# An antibody Fv against bacterial ribosomal protein uL29

Target, large ribosomal subunit protein uL29: MARSTVADLAPEELLARLRDTKEELFKLRFQHATGQLSNYRRMGQLKREVARLLTRVRELEIAAAEAEEAR

Starting Fv, numbered sequentially along each chain: VH: EVKLVESGGGLVQPGGSLKLSCAASGITFSEDFMSWVRQTPEKRLEWVAYIDDDSDIIYYPDTVKGRFTISRDNAKNSLYLQMSSLRSEDTAMYYCARDYMDDDYDEPSDVWGAGTTVTVSS VL: DIQMTQSPSSLSASLGGKVTITCKASQDADNDLAWYQHKPGKGPRLLIQYASTLQPDIPSRFTGSGSGRDYSFSISNLEPEDIAIYYCLQLQNGFTFGGGTQLEIK

Computed backbone of the complex, before any changes:
């Protein structure tokens, strides 16, 4: 299932997906602010996905920093 | 498992107010996207309110906008619908519902209560 | 807002048979369309999402298809438990249900 693959994404794929998801969310947030939002469920889903992608990025950054300190 | 129980329905006169409650039991209410959906006596279903997990994204159709307010108290695992300026066409069975969560494909995602009845009659 | 025209409003069919219900959207719903089953005394139950994606634990005799403005839902090998009202729901522009189809088994 597509949702479970966030934990398995390579760092480059993770960042690309984060960029693309943030771009779509930005467009929907603009539509919401101007009273033009139509797909409310989609906007909520994107908000949650960005949060999950950012959490995964932070986990990888911490793991990398801990590996450098152990050297 | 998530279980939803609605309460607060009843008989009310036109122009009146009523507050519906939905008690959730389960471990993920604060992460759930929630809705109120009603079924009219004519057996039509109508989506009347939607709220995301932190009350950032809220939707109402024009038929209830300005009269109904959806809210949630995540500490109490509760969802609410404040209804005001009630009309006879608001007579319906009101259901509390949890939206599908993208990262759980192993079980049916939607959860619904059994409903609470609101009757608006003079 | 997208209007949903659901047909027929009622159906009567035999056990083991097949029925088909259609929904037509007033504008492109972009496959953001779901099918629900509703039985008395219970809340609705999601059967199909994204026009054709069967939900977990829903029997494969339920199928959905369509795109754009035209969507279909079918039940094959009808069983007594299938007696219910069925609704489509579009989610592309707000939330709009079709008018419903009462299924009866003769």
């Amino acid at each position: 299932m597509a949702r479970s693959t966030v934990a398995d994404l390579a760092p480059e794929e993770l960042l690309a997906r984060l960029r693309d998801t943030k771009e779509e969310l930005f467009k929907l947030r603009f539509q919401h602010a101007t009273g033009q939002l139509s797909n409310y469920r989609r906007m909520g889903q994107l908000k949650r996905e960005v949060a999950r992608l950012l959490t995964r990025v932070r986990e990888l950054e911490i793991a990398a920093a801990e590996a450098e300190e152990a050297r | 498992e998530v279980k939803l129980v609605e309460s607060g329905g009843g008989l009310v006169q036109p122009g009146g107010s009523l507050k519906l409650s939905c008690a959730a039991s389960g471990i993920t209410f604060s992460e759930d996207f929630m809705s109120w959906v009603r079924q009219t006596p004519e057996k039509r279903l109508e989506w009347v309110a939607y709220i995301d997990d932190d009350s950032d994204i809220i939707y109402y159709p024009d038929t209830v906008k300005g009269r109904f307010t959806i809210s949630r108290d995540n500490a109490k695992n509760s969802l609410y619908l404040q209804m005001s300026s009630l009309r006879s066409e608001d007579t319906a069975m009101y259901y509390c519902a949890r939206d599908y969560m993208d990262d759980d494909y192993d079980e049916p995602s939607d959860v619904w209560g059994a409903g609470t009845t609101v009757t608006v009659s003079s | 807002d997208i209007q949903m025209t659901q047909s027929p409003s009622s159906l009567s069919a035999s056990l083991g048979g097949k029925v088909t219900i259609t929904c037509k959207a007033s504008q492109d719903a972009d496959n953001d369309l779901a099918w629900y089953q509703h039985k008395p005394g219970k809340g609705p139950r999601l059967l199909i999402q994204y026009a054709s994606t069967l939900q977990p634990d829903i029997p494969s005799r339920f199928t959905g298809s369509g795109s754009g403005r035209d969507y279909s839902f079918s039940i094959s090998n009808l069983e007594p438990e299938d007696i219910a009202i069925y609704y489509c729901l579009q989610l592309q522009n707000g939330f709009t249900f079709g008018g419903g189809t009462q299924l009866e088994i003769k």

All structures and binding effects described here are computed predictions, not measurements.

## The VH loops and the target's basic face

Q: What does tryptophan do in place of both VH Asp102 and Asp103?

A: The predicted effect is negative. In CDR-H3, VH Asp102 has no steady contact, but Asp103 forms a salt bridge with target Arg52. Losing that charge pair may matter, though the mutant cannot be placed reliably.

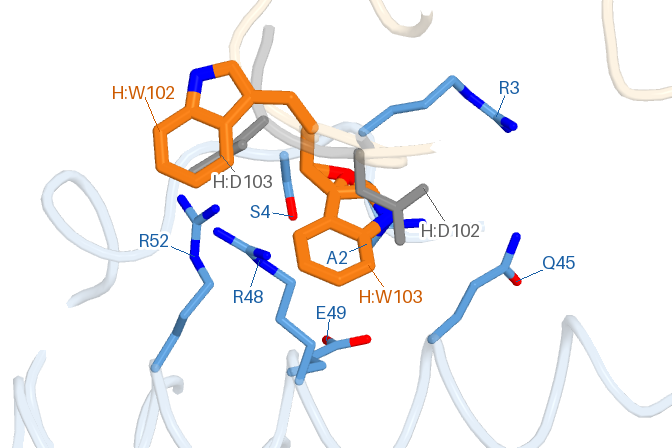
VH Trp102 and Trp103 near target Arg3, Arg48 and Arg52, with old side chains gray, new ones orange and target residues blue. Only one of the repeated predictions is pictured each time, with dashes for its possible hydrogen bonds; only those that persist from model to model count as bonds in the text.

Q: What about phenylalanine in place of VH Tyr59, tyrosine in place of Asp99 and aspartate in place of Tyr100?

A: The modelled interaction gets much weaker. In the baseline, VH Tyr59 rests against target Tyr40, VH Asp99 pairs with target Arg41, and VH Tyr100 has no steady partner. The missing salt bridge is one suspect, but the new pose is uncertain.

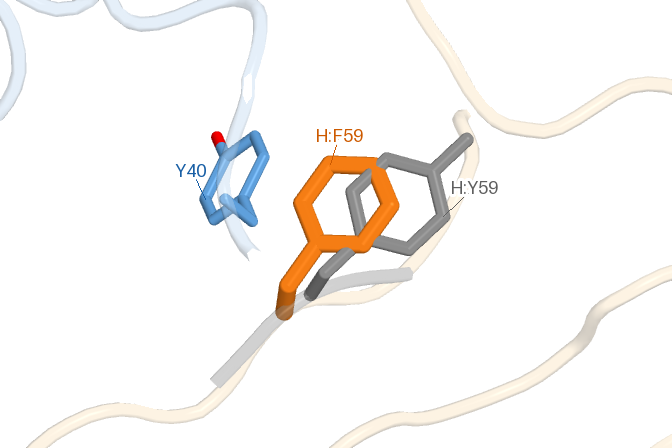
VH Phe59 beside target Tyr40, with the mutant laid onto the baseline pose.

Q: How does serine in place of VH Tyr50 fare, with asparagine in place of Asp56 and glutamine in place of Asp102?

A: This mutant is predicted to impair binding. Asparagine cannot keep the salt bridges from VH Asp56 to target Arg29 and Lys47, and serine removes a ring that grazes target Tyr40 and Arg41. Without a dependable pose, the cause stays open.

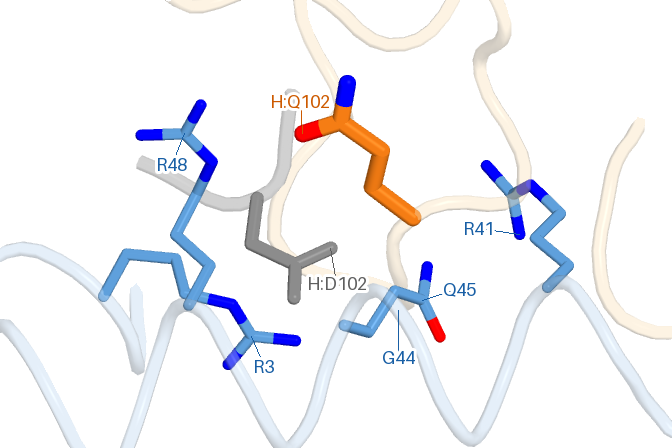
VH Gln102 near target Arg3, Gln45 and Arg48, with the mutant laid onto the baseline pose.

Q: What follows from tyrosine in place of VH Phe33 and leucine in place of Tyr59?

A: The pair is predicted to destabilize the complex severely, and no trustworthy pose emerges. VH Phe33 of CDR-H1 lies against target Gly44 and Arg48, where an added hydroxyl may not fit. Leucine also removes the ring facing target Tyr40.

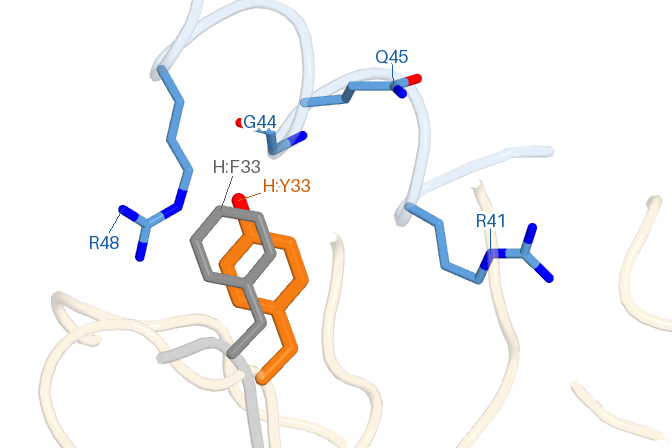
VH Tyr33 near target Gly44 and Arg48.

Q: What happens with serine in place of VH Asp56 and glutamate in place of both Ile57 and Asp99?

A: Predicted binding is essentially unchanged. VH Ser56 gives up its salt bridges but hydrogen-bonds to target Lys47. VH Glu57 trades nonpolar contact with target Tyr40 and Met43 for a salt bridge to Arg29, perhaps compensating. VH Glu99 still pairs with target Arg41. The baseline stays.

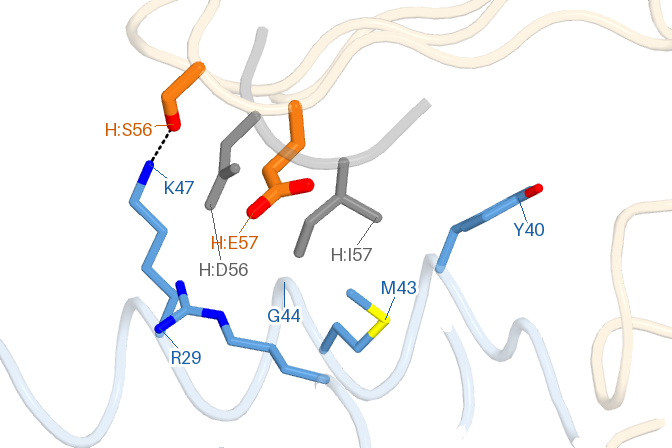
VH Ser56 and Glu57 near target Arg29, Met43 and Lys47.

Q: And isoleucine in place of VH Asp54 and VL Asn93, with aspartate in place of VH Tyr105?

A: The modelled interaction gets weaker. Isoleucine cannot reproduce the salt bridge from VH Asp54 to target Lys47. VL Asn93 originally touches target Ser38, and VH Tyr105 only skims the target's N-terminus. The mutant's pose is too uncertain to assign blame.

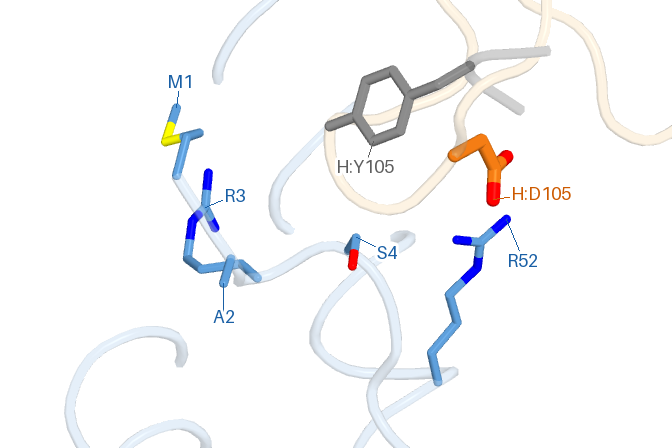
VH Asp105 near target Met1, Ala2 and Arg3.

## VH and VL around the target's central loop

Q: What comes of glycine in place of VH Asp102, valine in place of VL Ala51 and methionine in place of VL Leu91?

A: Together they are predicted to improve binding, and become the baseline. VL Met91 keeps the backbone hydrogen bond to target Asn39, and VL Val51 has no steady contact. VH Gly102 brushes target Arg52, to which VH Met101 gains a backbone hydrogen bond. Glycine's flexibility may help CDR-H3 settle, but no change is isolated.

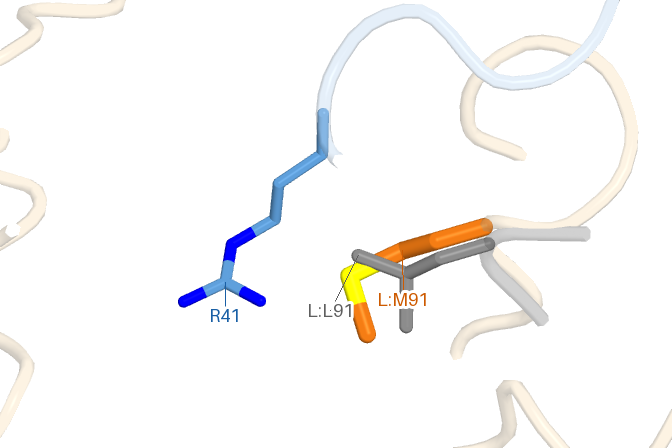
VL Met91 beside target Arg41.

Q: What about leucine in place of VL Asp32, glutamate in place of Tyr50 and aspartate in place of Gln92?

A: The predicted effect is negative. VL positions 32 and 92 lose their hydrogen bonds to target Asn39, and VL position 50 loses those to target Arg41 and Gln45. This polar patch probably needs well-placed hydrogen-bonding groups, which leucine lacks entirely.

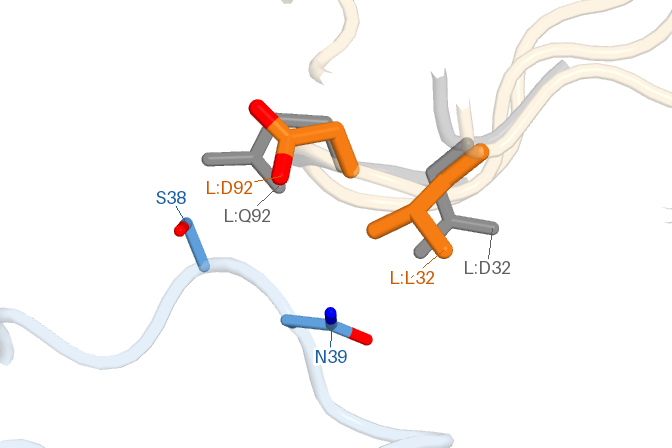
VL Leu32 and Asp92 near target Ser38 and Asn39.

Q: How does histidine in place of VH Tyr59 fare with glutamine in place of Tyr100?

A: A large loss of binding is predicted. VH His59 still meets target Tyr40, and VH Gln100 just reaches target Arg48. Elsewhere, VH Phe33 and Asp53 lose hold of that arginine, although VH Glu31 regains a backbone hydrogen bond to it. The loops may have shifted, but the contacts hardly explain so large a drop.

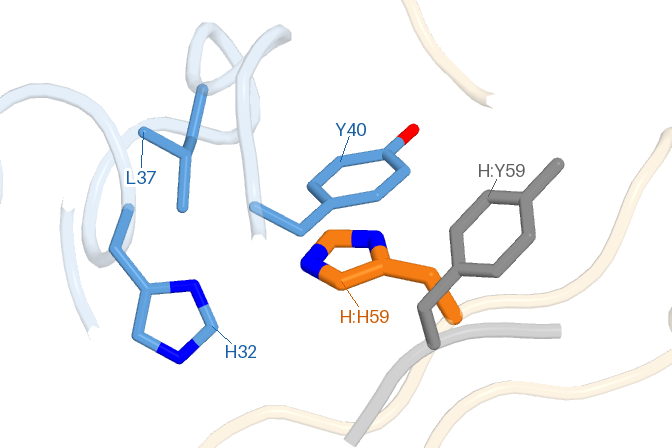
VH His59 near target His32, Leu37 and Tyr40.

Q: What results from phenylalanine in place of VH Ser109 and serine in place of VL Asn93?

A: The modelled interaction gets stronger, and both changes are carried forward. VH position 109 has no steady target contact before or after, and VL Ser93 touches target Ser38 less than asparagine does. Any benefit is probably indirect: VH Trp47 now meets target Tyr40 and VH Asp56 makes a backbone hydrogen bond to target His32, while salt bridges from VH Glu31 and Asp54 disappear.

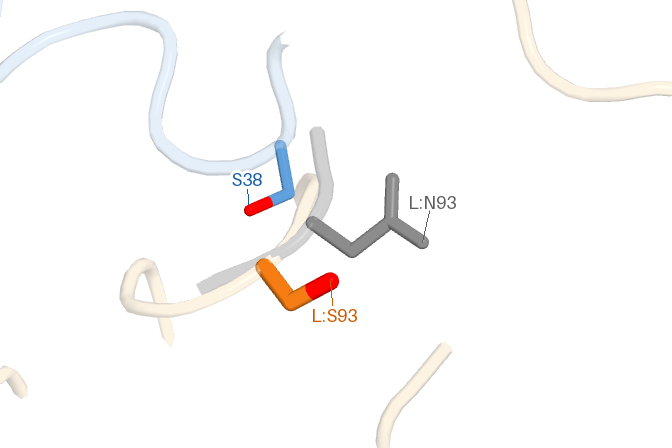
VL Ser93 beside target Ser38.

## CDR-H3 and the target's N-terminus

Q: What does tyrosine do in place of VH Asp104?

A: The predicted effect is neutral, so the baseline stays. Both residues hydrogen-bond to target Arg3 backbone to backbone, which probably makes the side chain secondary.

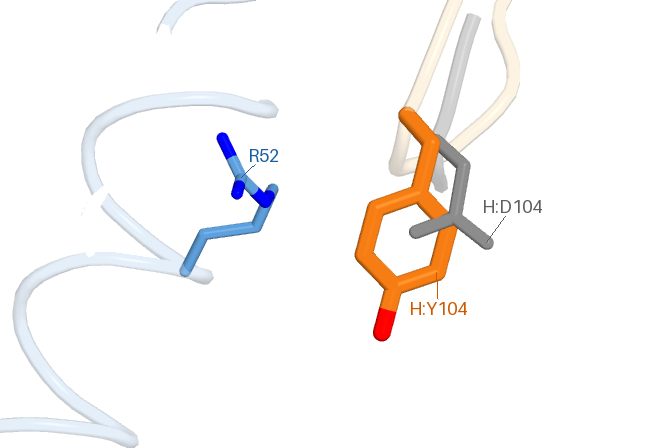
VH Tyr104 near target Arg52.

Q: And tyrosine in place of VH Asp103?

A: This change is predicted to stabilize the complex, and joins the baseline. By now the aspartate only grazes target Arg3 and Arg52. Tyrosine makes backbone hydrogen bonds with both and lies against target Arg48 and Ala51. Its ring plausibly suits alanine's methyl group and arginine's long nonpolar stem. The earlier tryptophan here came with another change, so it is no direct comparison.

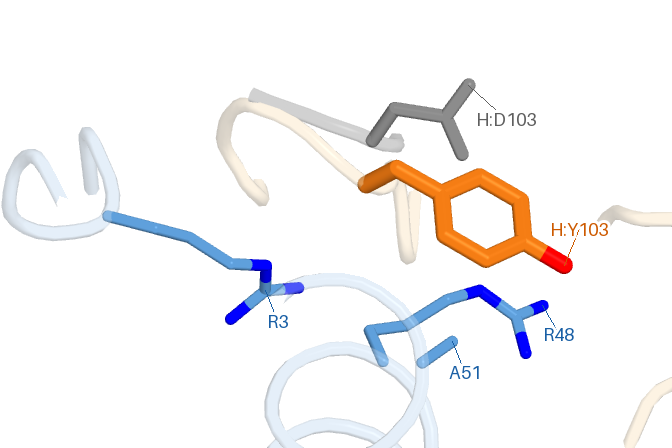
VH Tyr103 near target Arg3, Arg48 and Ala51.

Q: What follows from tyrosine in place of both VH Met101 and VL Ser93, with arginine in place of VH Pro108?

A: The modelled interaction gets far weaker. VH Arg108 brings a positive charge close to target Arg41, a likely repulsion. VH Tyr101 reaches target Arg3 and Glu49 but leaves Arg41 and Gly44, while VH Tyr103 loses its contact with target Arg48 and Ala51. VL Tyr93 sits against target Ser38, yet the added contacts evidently do not compensate.

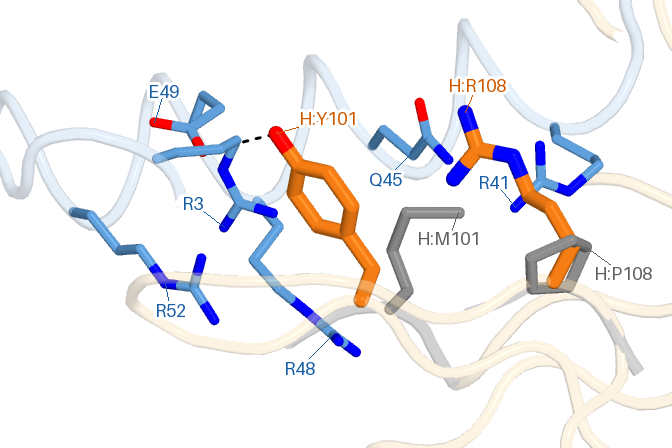
VH Tyr101 and Arg108 near target Arg41, Arg48 and Glu49, with the baseline laid onto the new pose.

Q: What happens with serine in place of VH Tyr105?

A: Predicted binding holds level, and the change is not kept. Either side chain merely skims target Met1, Ala2 and Arg3, so the ring seems dispensable.

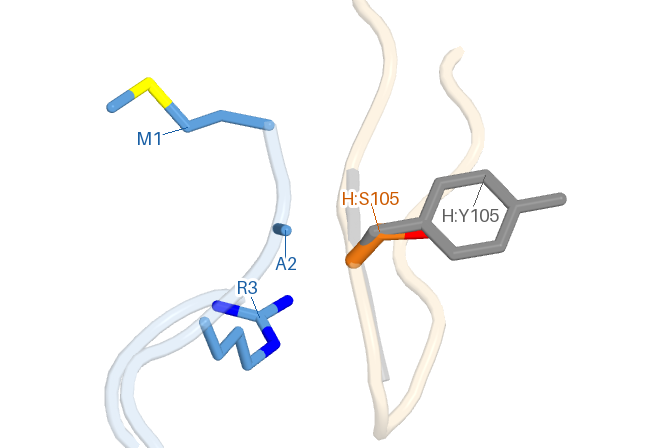
VH Ser105 near target Met1, Ala2 and Arg3.

Q: What about serine in place of VH Asp56 and aspartate in place of Tyr103?

A: The pair is predicted to impair binding. VH Asp103 forms a salt bridge with target Arg52 but gives up tyrosine's ring contacts and backbone bonds, consistent with the earlier gain in the opposite direction. VH Ser56 may share the cost, losing the bond to target His32 and reducing the Lys47 salt bridge to a hydrogen bond.

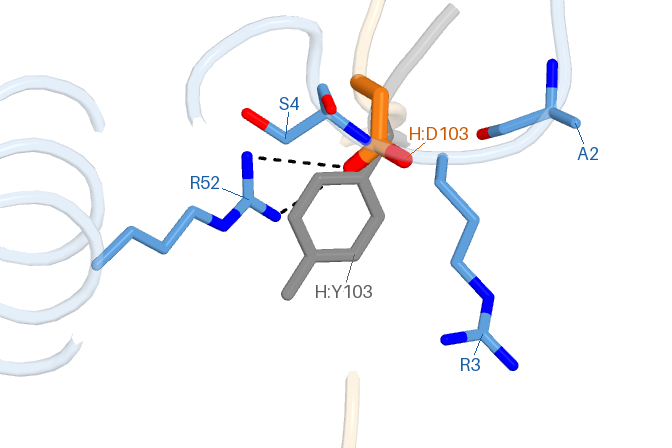
VH Asp103 near target Arg3 and Arg52, with the baseline laid onto the new pose.

Q: How does glutamate fare in place of VH Asp104?

A: No real change in binding is predicted, and the baseline stays. The backbone bond to target Arg3 persists, and the longer acid adds a salt bridge to target Arg52, perhaps too exposed to matter.

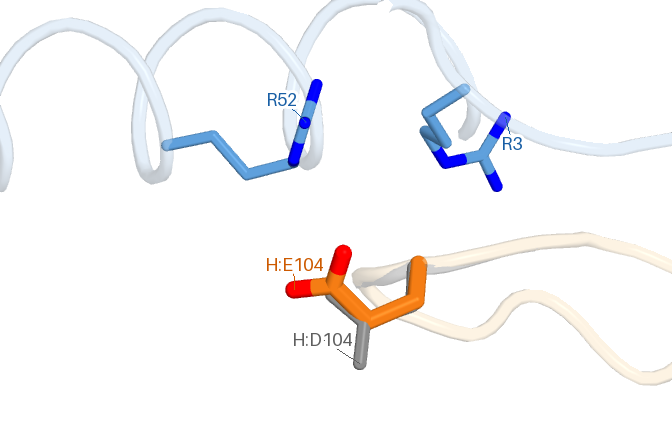
VH Glu104 near target Arg3 and Arg52.

Q: What does glutamine do in place of VH Asp106?

A: It is predicted to destabilize the complex. Aspartate forms salt bridges with target Arg3 and Arg41 and hydrogen-bonds to Gln45 and the Met1 backbone; glutamine merely rests against Gln45. VH residues 102 to 104 also lose their backbone bonds to target Arg3, suggesting that the acid holds the target's N-terminus against the loop.

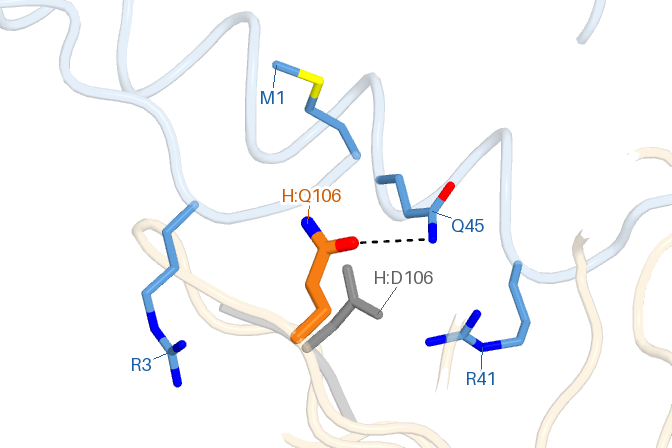
VH Gln106 near target Met1, Arg3, Arg41 and Gln45.

## The whole interface

The best design carries VH Gly102, Tyr103 and Phe109, and VL Val51, Met91 and Ser93. It is predicted to bind far better than the start, with moderate confidence in the modelled interface.

Final sequence: VH: EVKLVESGGGLVQPGGSLKLSCAASGITFSEDFMSWVRQTPEKRLEWVAYIDDDSDIIYYPDTVKGRFTISRDNAKNSLYLQMSSLRSEDTAMYYCARDYMGYDYDEPFDVWGAGTTVTVSS VL: DIQMTQSPSSLSASLGGKVTITCKASQDADNDLAWYQHKPGKGPRLLIQYVSTLQPDIPSRFTGSGSGRDYSFSISNLEPEDIAIYYCLQMQSGFTFGGGTQLEIK

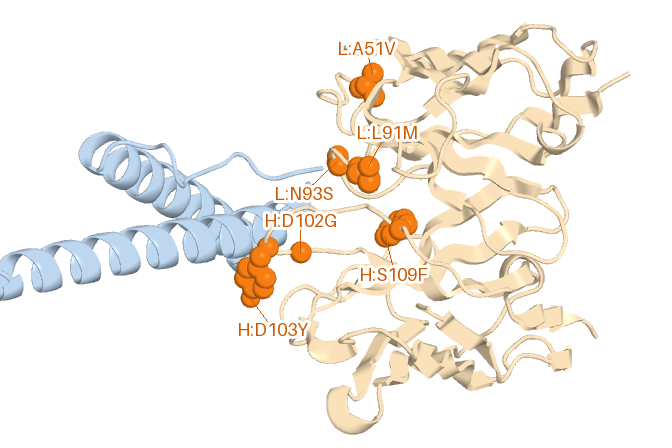
The final complex, with the target pale blue, the binder pale orange and changed side chains as orange spheres.

The predictions favor acids placed against the target's basic residues: VH Asp106 between Arg3 and Arg41, an acid at VH 99 facing Arg41, and the CDR-H2 aspartates near Lys47 and Arg48. They also favor tyrosine at VH 103, against target Arg48 and Ala51. These preferences are tested singly only at VH 103 and 106, while VH 104 and 105 tolerate quite different side chains.

Changes made in groups suggest keeping VH Phe33 and Met101 against target Gly44, VH Tyr59 against target Tyr40, and hydrogen-bonding side chains at VL 32 and 92 for target Asn39. The predictions argue against neutralizing VH Asp106 and, less directly, against a positive charge beside target Arg41 or tryptophans at both VH 102 and 103.